Side-chain substitutions in a minibinder against an AsnC/Lrp protein

The target is a transcription regulator AsnC/Lrp ligand binding domain-containing protein from Nitrososphaerota.

Target sequence: MIPIGFMFIECVEGSQDELLQRIKEIPGVAYAYKLDKTYNLVVKIESDSVEKFTLAIAQIRKSGNLLNTDTMVGFKS

Starting binder sequence: DADRFILLVRRGDDPDDYTVYEIDRAAGRASEIDERDAEVTRRRVGDDVELTVRYRSPADGRRREATFRVPASVAAGRRPALDEGEEPTLLQ

A model of the two together, with the target as the first chain:
Amino acid sequence: MIPIGFMFIECVEGSQDELLQRIKEIPGVAYAYKLDKTYNLVVKIESDSVEKFTLAIAQIRKSGNLLNTDTMVGFKS
Amino acid sequence: DADRFILLVRRGDDPDDYTVYEIDRAAGRASEIDERDAEVTRRRVGDDVELTVRYRSPADGRRREATFRVPASVAAGRRPALDEGEEPTLLQ
Repeated sequence: MIPIGFMFIECVEGSQDELLQRIKEIPGVAYAYKLDKTYNLVVKIESDSVEKFTLAIAQIRKSGNLLNTDTMVGFKS
Repeated sequence: DADRFILLVRRGDDPDDYTVYEIDRAAGRASEIDERDAEVTRRRVGDDVELTVRYRSPADGRRREATFRVPASVAAGRRPALDEGEEPTLLQ
């Protein structure tokens, strides 16, 4: 069973590009893009274990300049 | 793995209130679709719920339609395991 998730991030104004680049370096992040409305970034997370998936989420949340996150988790057989 | 797909996010407790996102990996962009440019309808099919999304893509201005089928229990509040090769459907 493979966990996958999408995390929507609201960040401090002006930090979008820096945060995006930092997040892209975190293991387990498949891709990330900027958004233009309520949330500022969307991140897809895909890992080969629940442990690695959880670590990736924690690393993203430790990033500075996050105001709010909304994470959606699913599993792929 | 599709290069362009949509993501449905249920807002609050209203089962008919979705925010629609378009993700275009080939172009490297993602967009929240304006509520005016998207319509989400749902229909119960047996033990499943079928969601149909009609929207205008902000990337190219073209109208697009996608249909998702999820178990009714998933529609009640949690994101399911995704079917392989299908566009994802997300519920809060």

All structures and binding outcomes here were predicted by computer, and none was measured in an experiment.

The first mutant combined R25K, P88Y and L90F. The binder's Arg25, in a loop, lay against target Tyr31, while Pro88 and Leu90 in strand 7 made no lasting contact. The mutant was predicted to bind much more tightly and became the current lead. Lys25 still met Tyr31, but the binder shifted, and its Phe5 left target Phe6. Tyr88 now rested on target Ile4 and Lys76 and hydrogen-bonded to Lys44, while Phe90 covered target Phe6, Val73 and Gly74. The two rings probably anchored strand 7, though this comparison could not divide the credit.

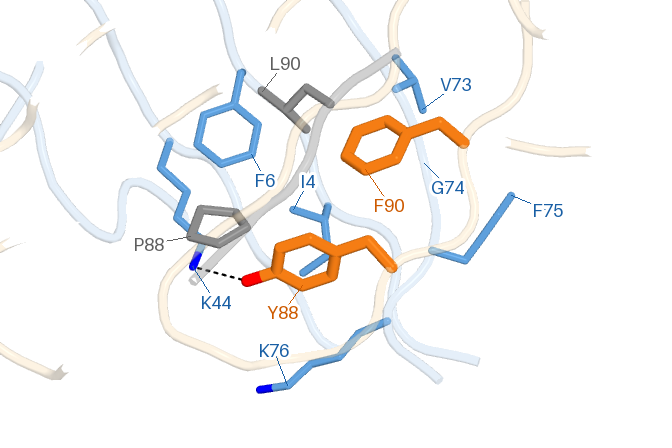
L90F and P88Y, with the old binder laid onto the new pose, showing old side chains in gray, new ones in orange and target residues including Ile4, Phe6 and Lys44 in blue. Only one of the repeated predictions is pictured each time, with dashes for its possible hydrogen bonds; only those that persist from model to model count as bonds in the text.

K25Y put a ring in place of the lysine lying against target Tyr31. It was expected to reduce affinity sharply, and no reliable bound arrangement emerged. Arginine and lysine had both fitted here, suggesting a preference for a flexible, positively charged side chain.

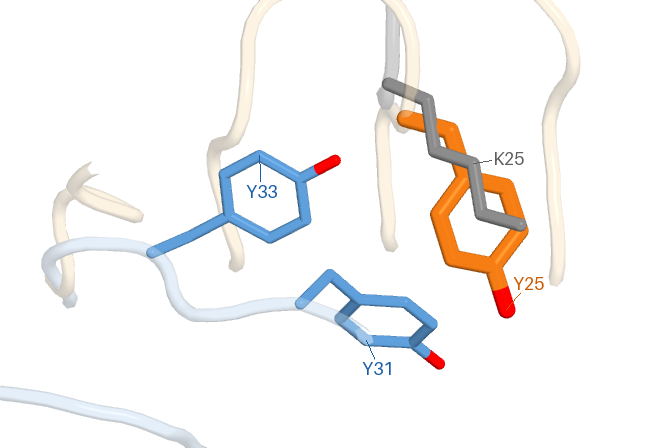
K25Y laid onto the earlier pose, beside target Tyr31 and Tyr33.

In strand 3, S31D replaced a serine that grazed target Leu35 and Asp36. The substitution was predicted to be beneficial and joined the current lead. Asp31 only brushed Leu35, so the contacts did not explain the gain.

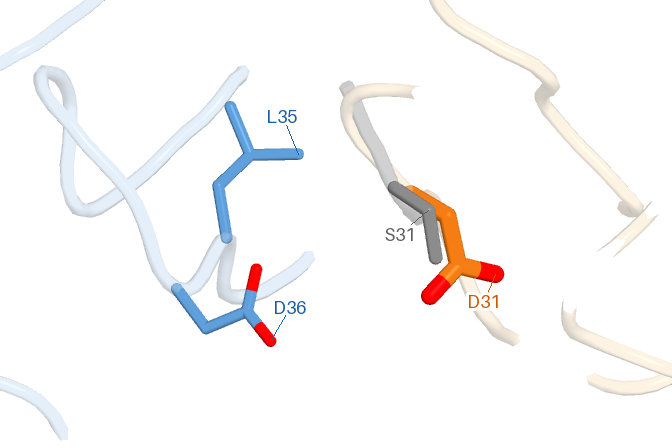
S31D beside target Leu35 and Asp36.

D31G, R78K and F90I came together. Asp31 had grazed target Leu35, loop residue Arg78 had formed a salt bridge with target Asp70, and Phe90 had sat against target Ile4, Phe6 and Met72. This mutant was predicted to bind more weakly and was set aside. Neither Lys78 nor Ile90 held a steady contact. The binder shifted, bringing its Leu82 onto target Ile4 and Gly74 while Arg11, Glu86 and Tyr88 lost contacts. Losing the ring or the salt bridge may have mattered, as may putting a flexible glycine in a strand.

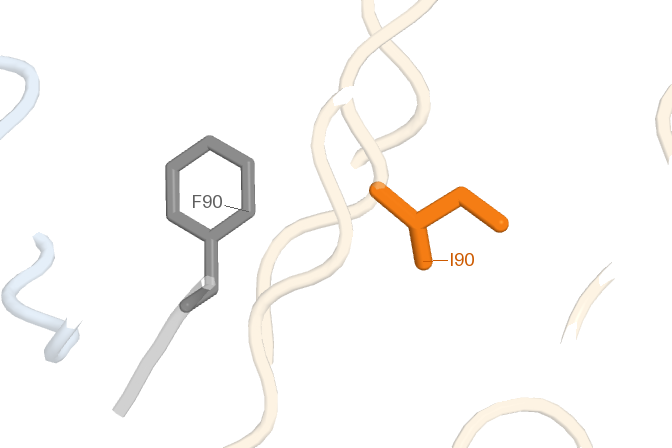
F90I with the old binder laid onto the new pose and no target residue near enough to draw.

E32I changed a strand 3 glutamate that leaned on target Lys37. Much weaker binding was predicted, and the binder could not be placed with confidence. An acidic side chain probably suits the neighboring positive charge better than a branched hydrocarbon does.

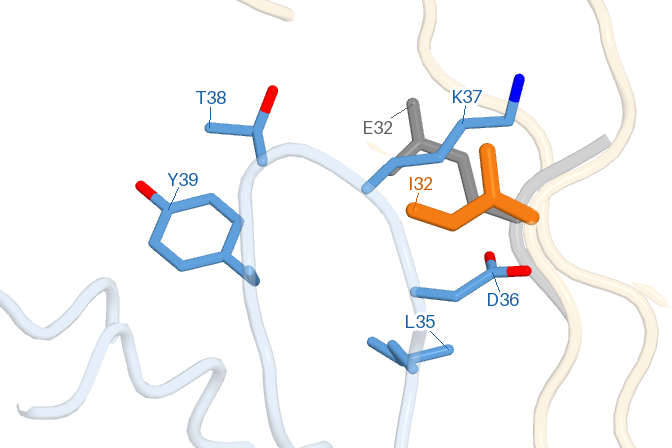
E32I laid onto the earlier pose, with target residues Leu35 through Tyr39.

Another mutant carried R11H, Y21S and R29F. Loop residue Arg11 had touched target Tyr39 and paired with Asp70, Tyr21 in strand 2 had covered target Phe8 and Leu35, and Arg29 in strand 3 had skimmed target Tyr33. The combination was expected to hurt badly. It gave no dependable complex, so the cause was unclear, although serine would offer little of tyrosine's packing surface.

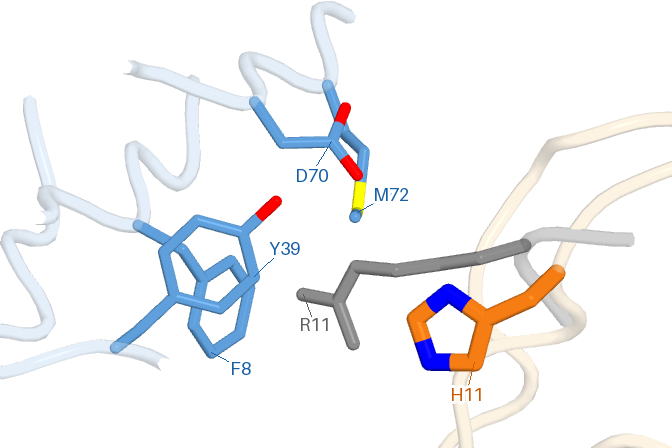
R11H laid onto the earlier pose, near target Phe8, Tyr39, Asp70 and Met72.

R29Y changed only the arginine that skimmed target Tyr33. It was predicted to be strongly deleterious, leaving the binding mode uncertain. So light a contact hardly explained this, but both mutants with a ring here fared poorly, perhaps because the site favors flexibility or charge.

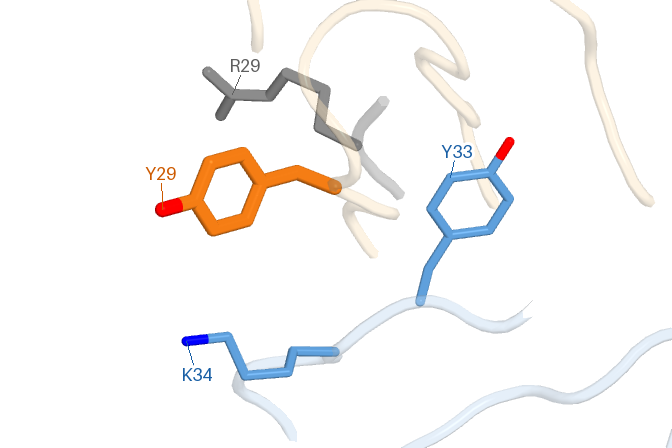
R29Y beside target Tyr33 and Lys34.

Next door, G28F added a side chain where glycine had just reached target Tyr33. The prediction was for far weaker binding, again without a trustworthy placement. There may be no room for a ring, or the backbone may need a shape that glycine adopts most easily.

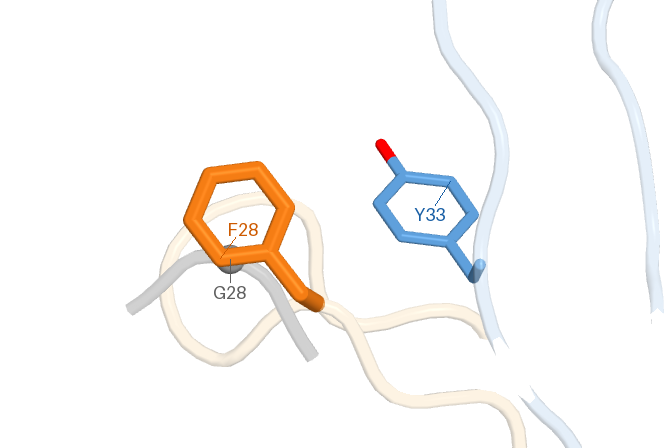
G28F beside target Tyr33.

Y21F, E87Y and L91D were tested as a set. Tyr21 had contacted target Phe8 and Leu35. Loop residues Glu87 and Leu91 had made backbone hydrogen bonds to target Ser77 and Val73, respectively, with Leu91 also resting on target Phe75. The set was expected to reduce affinity greatly and yielded no convincing complex. Putting aspartate's charge against Phe75 was a plausible cause, but no substitution was isolated.

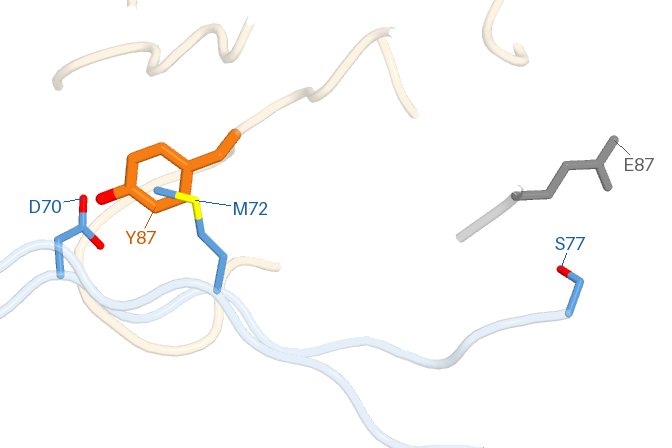
E87Y laid onto the earlier pose, with target Asp70, Met72 and Ser77.

F90L restored the starting leucine where phenylalanine had met target Ile4, Phe6 and Met72. This mutant was predicted to bind far more weakly than the current lead, with no reliable docking position. That supported a role for Phe90 in the first mutant's gain. Leucine, like isoleucine, is hydrophobic but probably lacks the reach and flat face to span this patch.

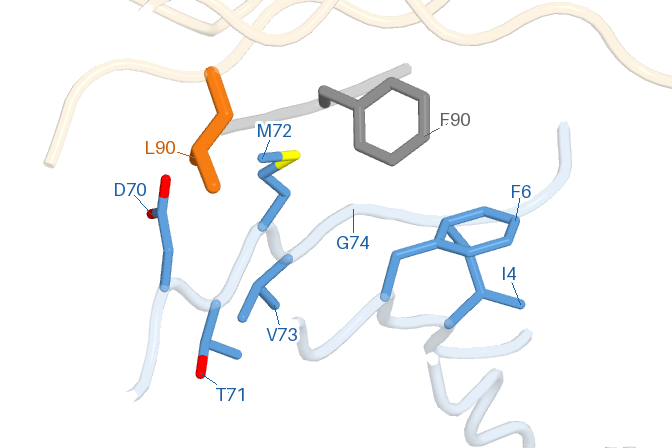
F90L laid onto the earlier pose, with target residues including Ile4, Phe6 and Met72.

L7F, L82F and E84V altered strand 1, where Leu7 touched target Phe6, and two loop positions without steady contacts. Together they were predicted to be highly deleterious. All three new side chains reached target Phe6, and Phe7, Phe82 and Val84 also met target Phe8, Met72 and Lys44, respectively. Binder Phe5 gained target Tyr31, but Ile23 and Lys25 lost it, and Arg11 lost target Tyr39. Extra bulk around Phe6 may have disturbed the fit elsewhere.

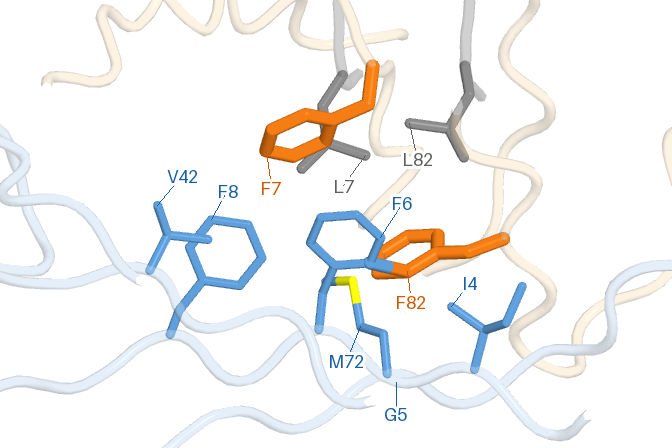
L7F and L82F among target residues including Phe6, Phe8 and Met72.

I23L, Y88Q and T89Y followed. Ile23 in strand 2 had lain across target Tyr31 and Tyr33, Tyr88 had engaged target Ile4, Lys44 and Lys76, and Thr89 had shared a backbone hydrogen bond with target Phe75. These substitutions were expected to hurt considerably. The binder moved, putting Leu23 on target Phe6 and leaving Gln88 and Tyr89 with only glancing contacts. Its Asp34 lost a salt bridge to target Lys37, and its Glu87 approached the like charge of target Asp70. Strand 7 seemed to have lost its hold, though any of the three could have contributed.

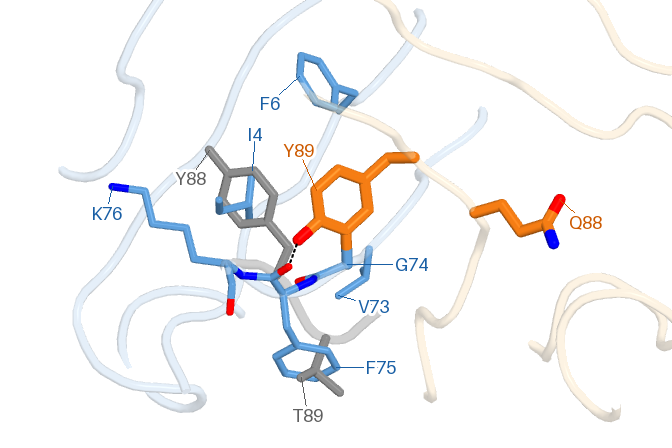
T89Y and Y88Q with the old binder laid onto the new pose, near target Ile4, Phe6 and Val73 through Lys76.

R11A trimmed the arginine that touched target Tyr39 and formed a salt bridge with Asp70. The change was predicted to be roughly neutral and was not kept. Ala11 made no steady contact, but binder Glu32 gained hydrogen bonds to target Thr38. These may have compensated, or the salt bridge may have been worth little, as is common for charge pairs exposed to water.

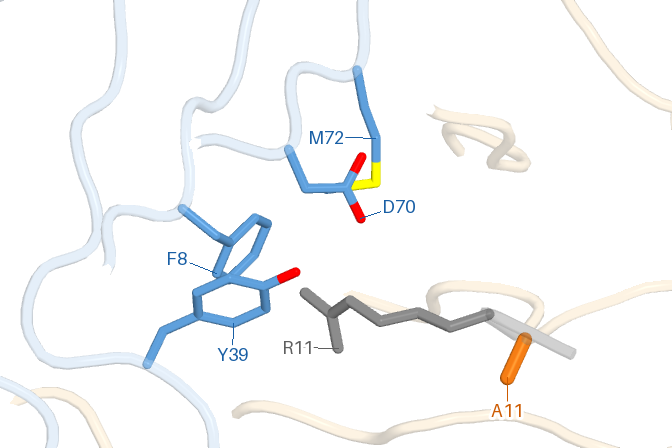
R11A near target Phe8, Tyr39, Asp70 and Met72.

Y88D replaced the tyrosine that rested on target Ile4 and Lys76 and hydrogen-bonded to Lys44. Affinity was expected to fall steeply, and no credible bound structure was found. Despite the nearby lysines, a short acidic side chain apparently could not replace the ring's packing and reach.

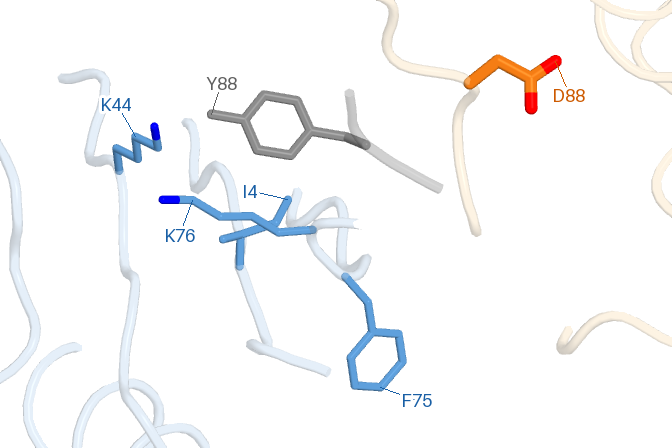
Y88D laid onto the earlier pose, with target Ile4, Lys44, Phe75 and Lys76.

E84D shortened a loop glutamate that had no stable contact with the target. It was expected to enhance affinity and was carried into the current lead. Asp84 came just within reach of target Lys44. Charge attraction may have helped, although so faint a contact was only a partial explanation.

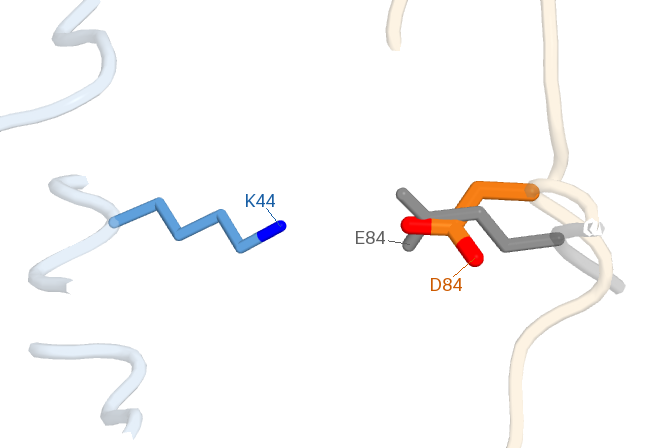
E84D beside target Lys44.

G28W, Y88W and L91I were made together. Gly28 had grazed target Tyr33, Tyr88 had engaged target Ile4, Lys44 and Lys76, and Leu91 had lain against target Val73 and Phe75 while bonding to the Val73 backbone. The mutant was predicted to bind much more weakly and could not be reliably positioned. A ring at position 28 echoed G28F, but losing the Tyr88 hydroxyl or reshaping Leu91 could also have mattered.

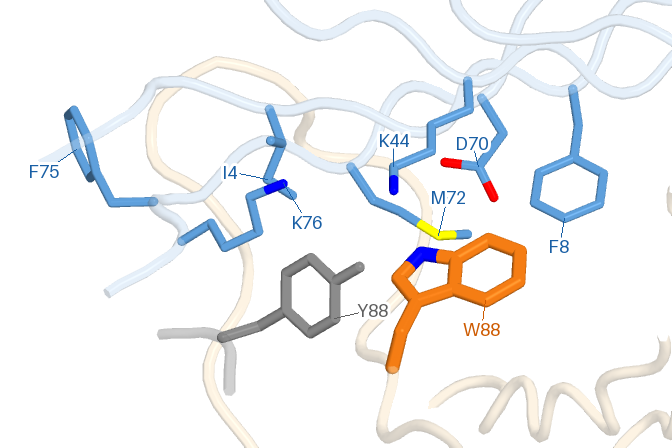
Y88W laid onto the earlier pose, with target residues including Ile4, Lys44 and Lys76.

The best design overall carried R25K, S31D, E84D, P88Y and L90F. It was predicted to bind far more tightly than the starting binder, through a confidently modelled interface.

Final binder sequence: DADRFILLVRRGDDPDDYTVYEIDKAAGRADEIDERDAEVTRRRVGDDVELTVRYRSPADGRRREATFRVPASVAAGRRPALDDGEEYTFLQ

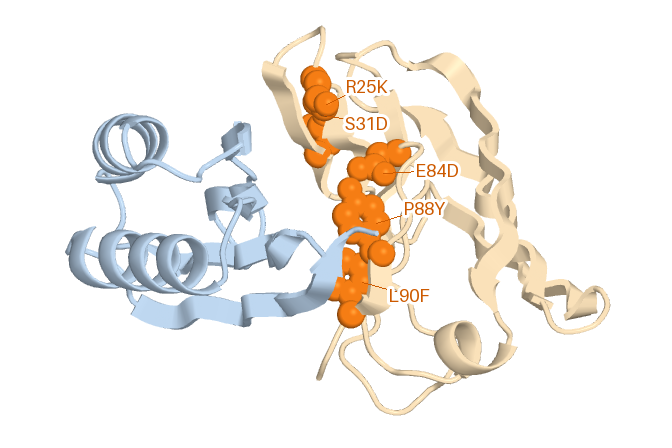
The whole final complex, with the target in pale blue, the binder in pale orange and side chains that differ from the start as orange spheres.

Against this target, the predictions favored two aromatic anchors on binder strand 7: tyrosine at 88, reaching target Ile4, Lys44 and Lys76, and phenylalanine at 90, covering target Ile4 and Phe6. Around them, binder Glu87, Thr89 and Leu91 paired with the backbone of target Ser77, Phe75 and Val73. Binder Leu7, Val9, Tyr21, Pro80 and Leu82 covered the hydrophobic surface of target Phe6, Phe8, Leu35 and Met72, while Ile23 lay across target Tyr31 and Tyr33, though none of these binder positions was varied alone.

Elsewhere, the predictions favored a flexible, positive side chain at binder position 25 beside target Tyr31, glutamate at 32 near target Lys37, and aspartate at 31 and 84, while Arg11 was dispensable. They argued against rings at 25, 28 or 29, against shrinking either aromatic anchor, and against crowding several more hydrophobic groups around target Phe6 at once.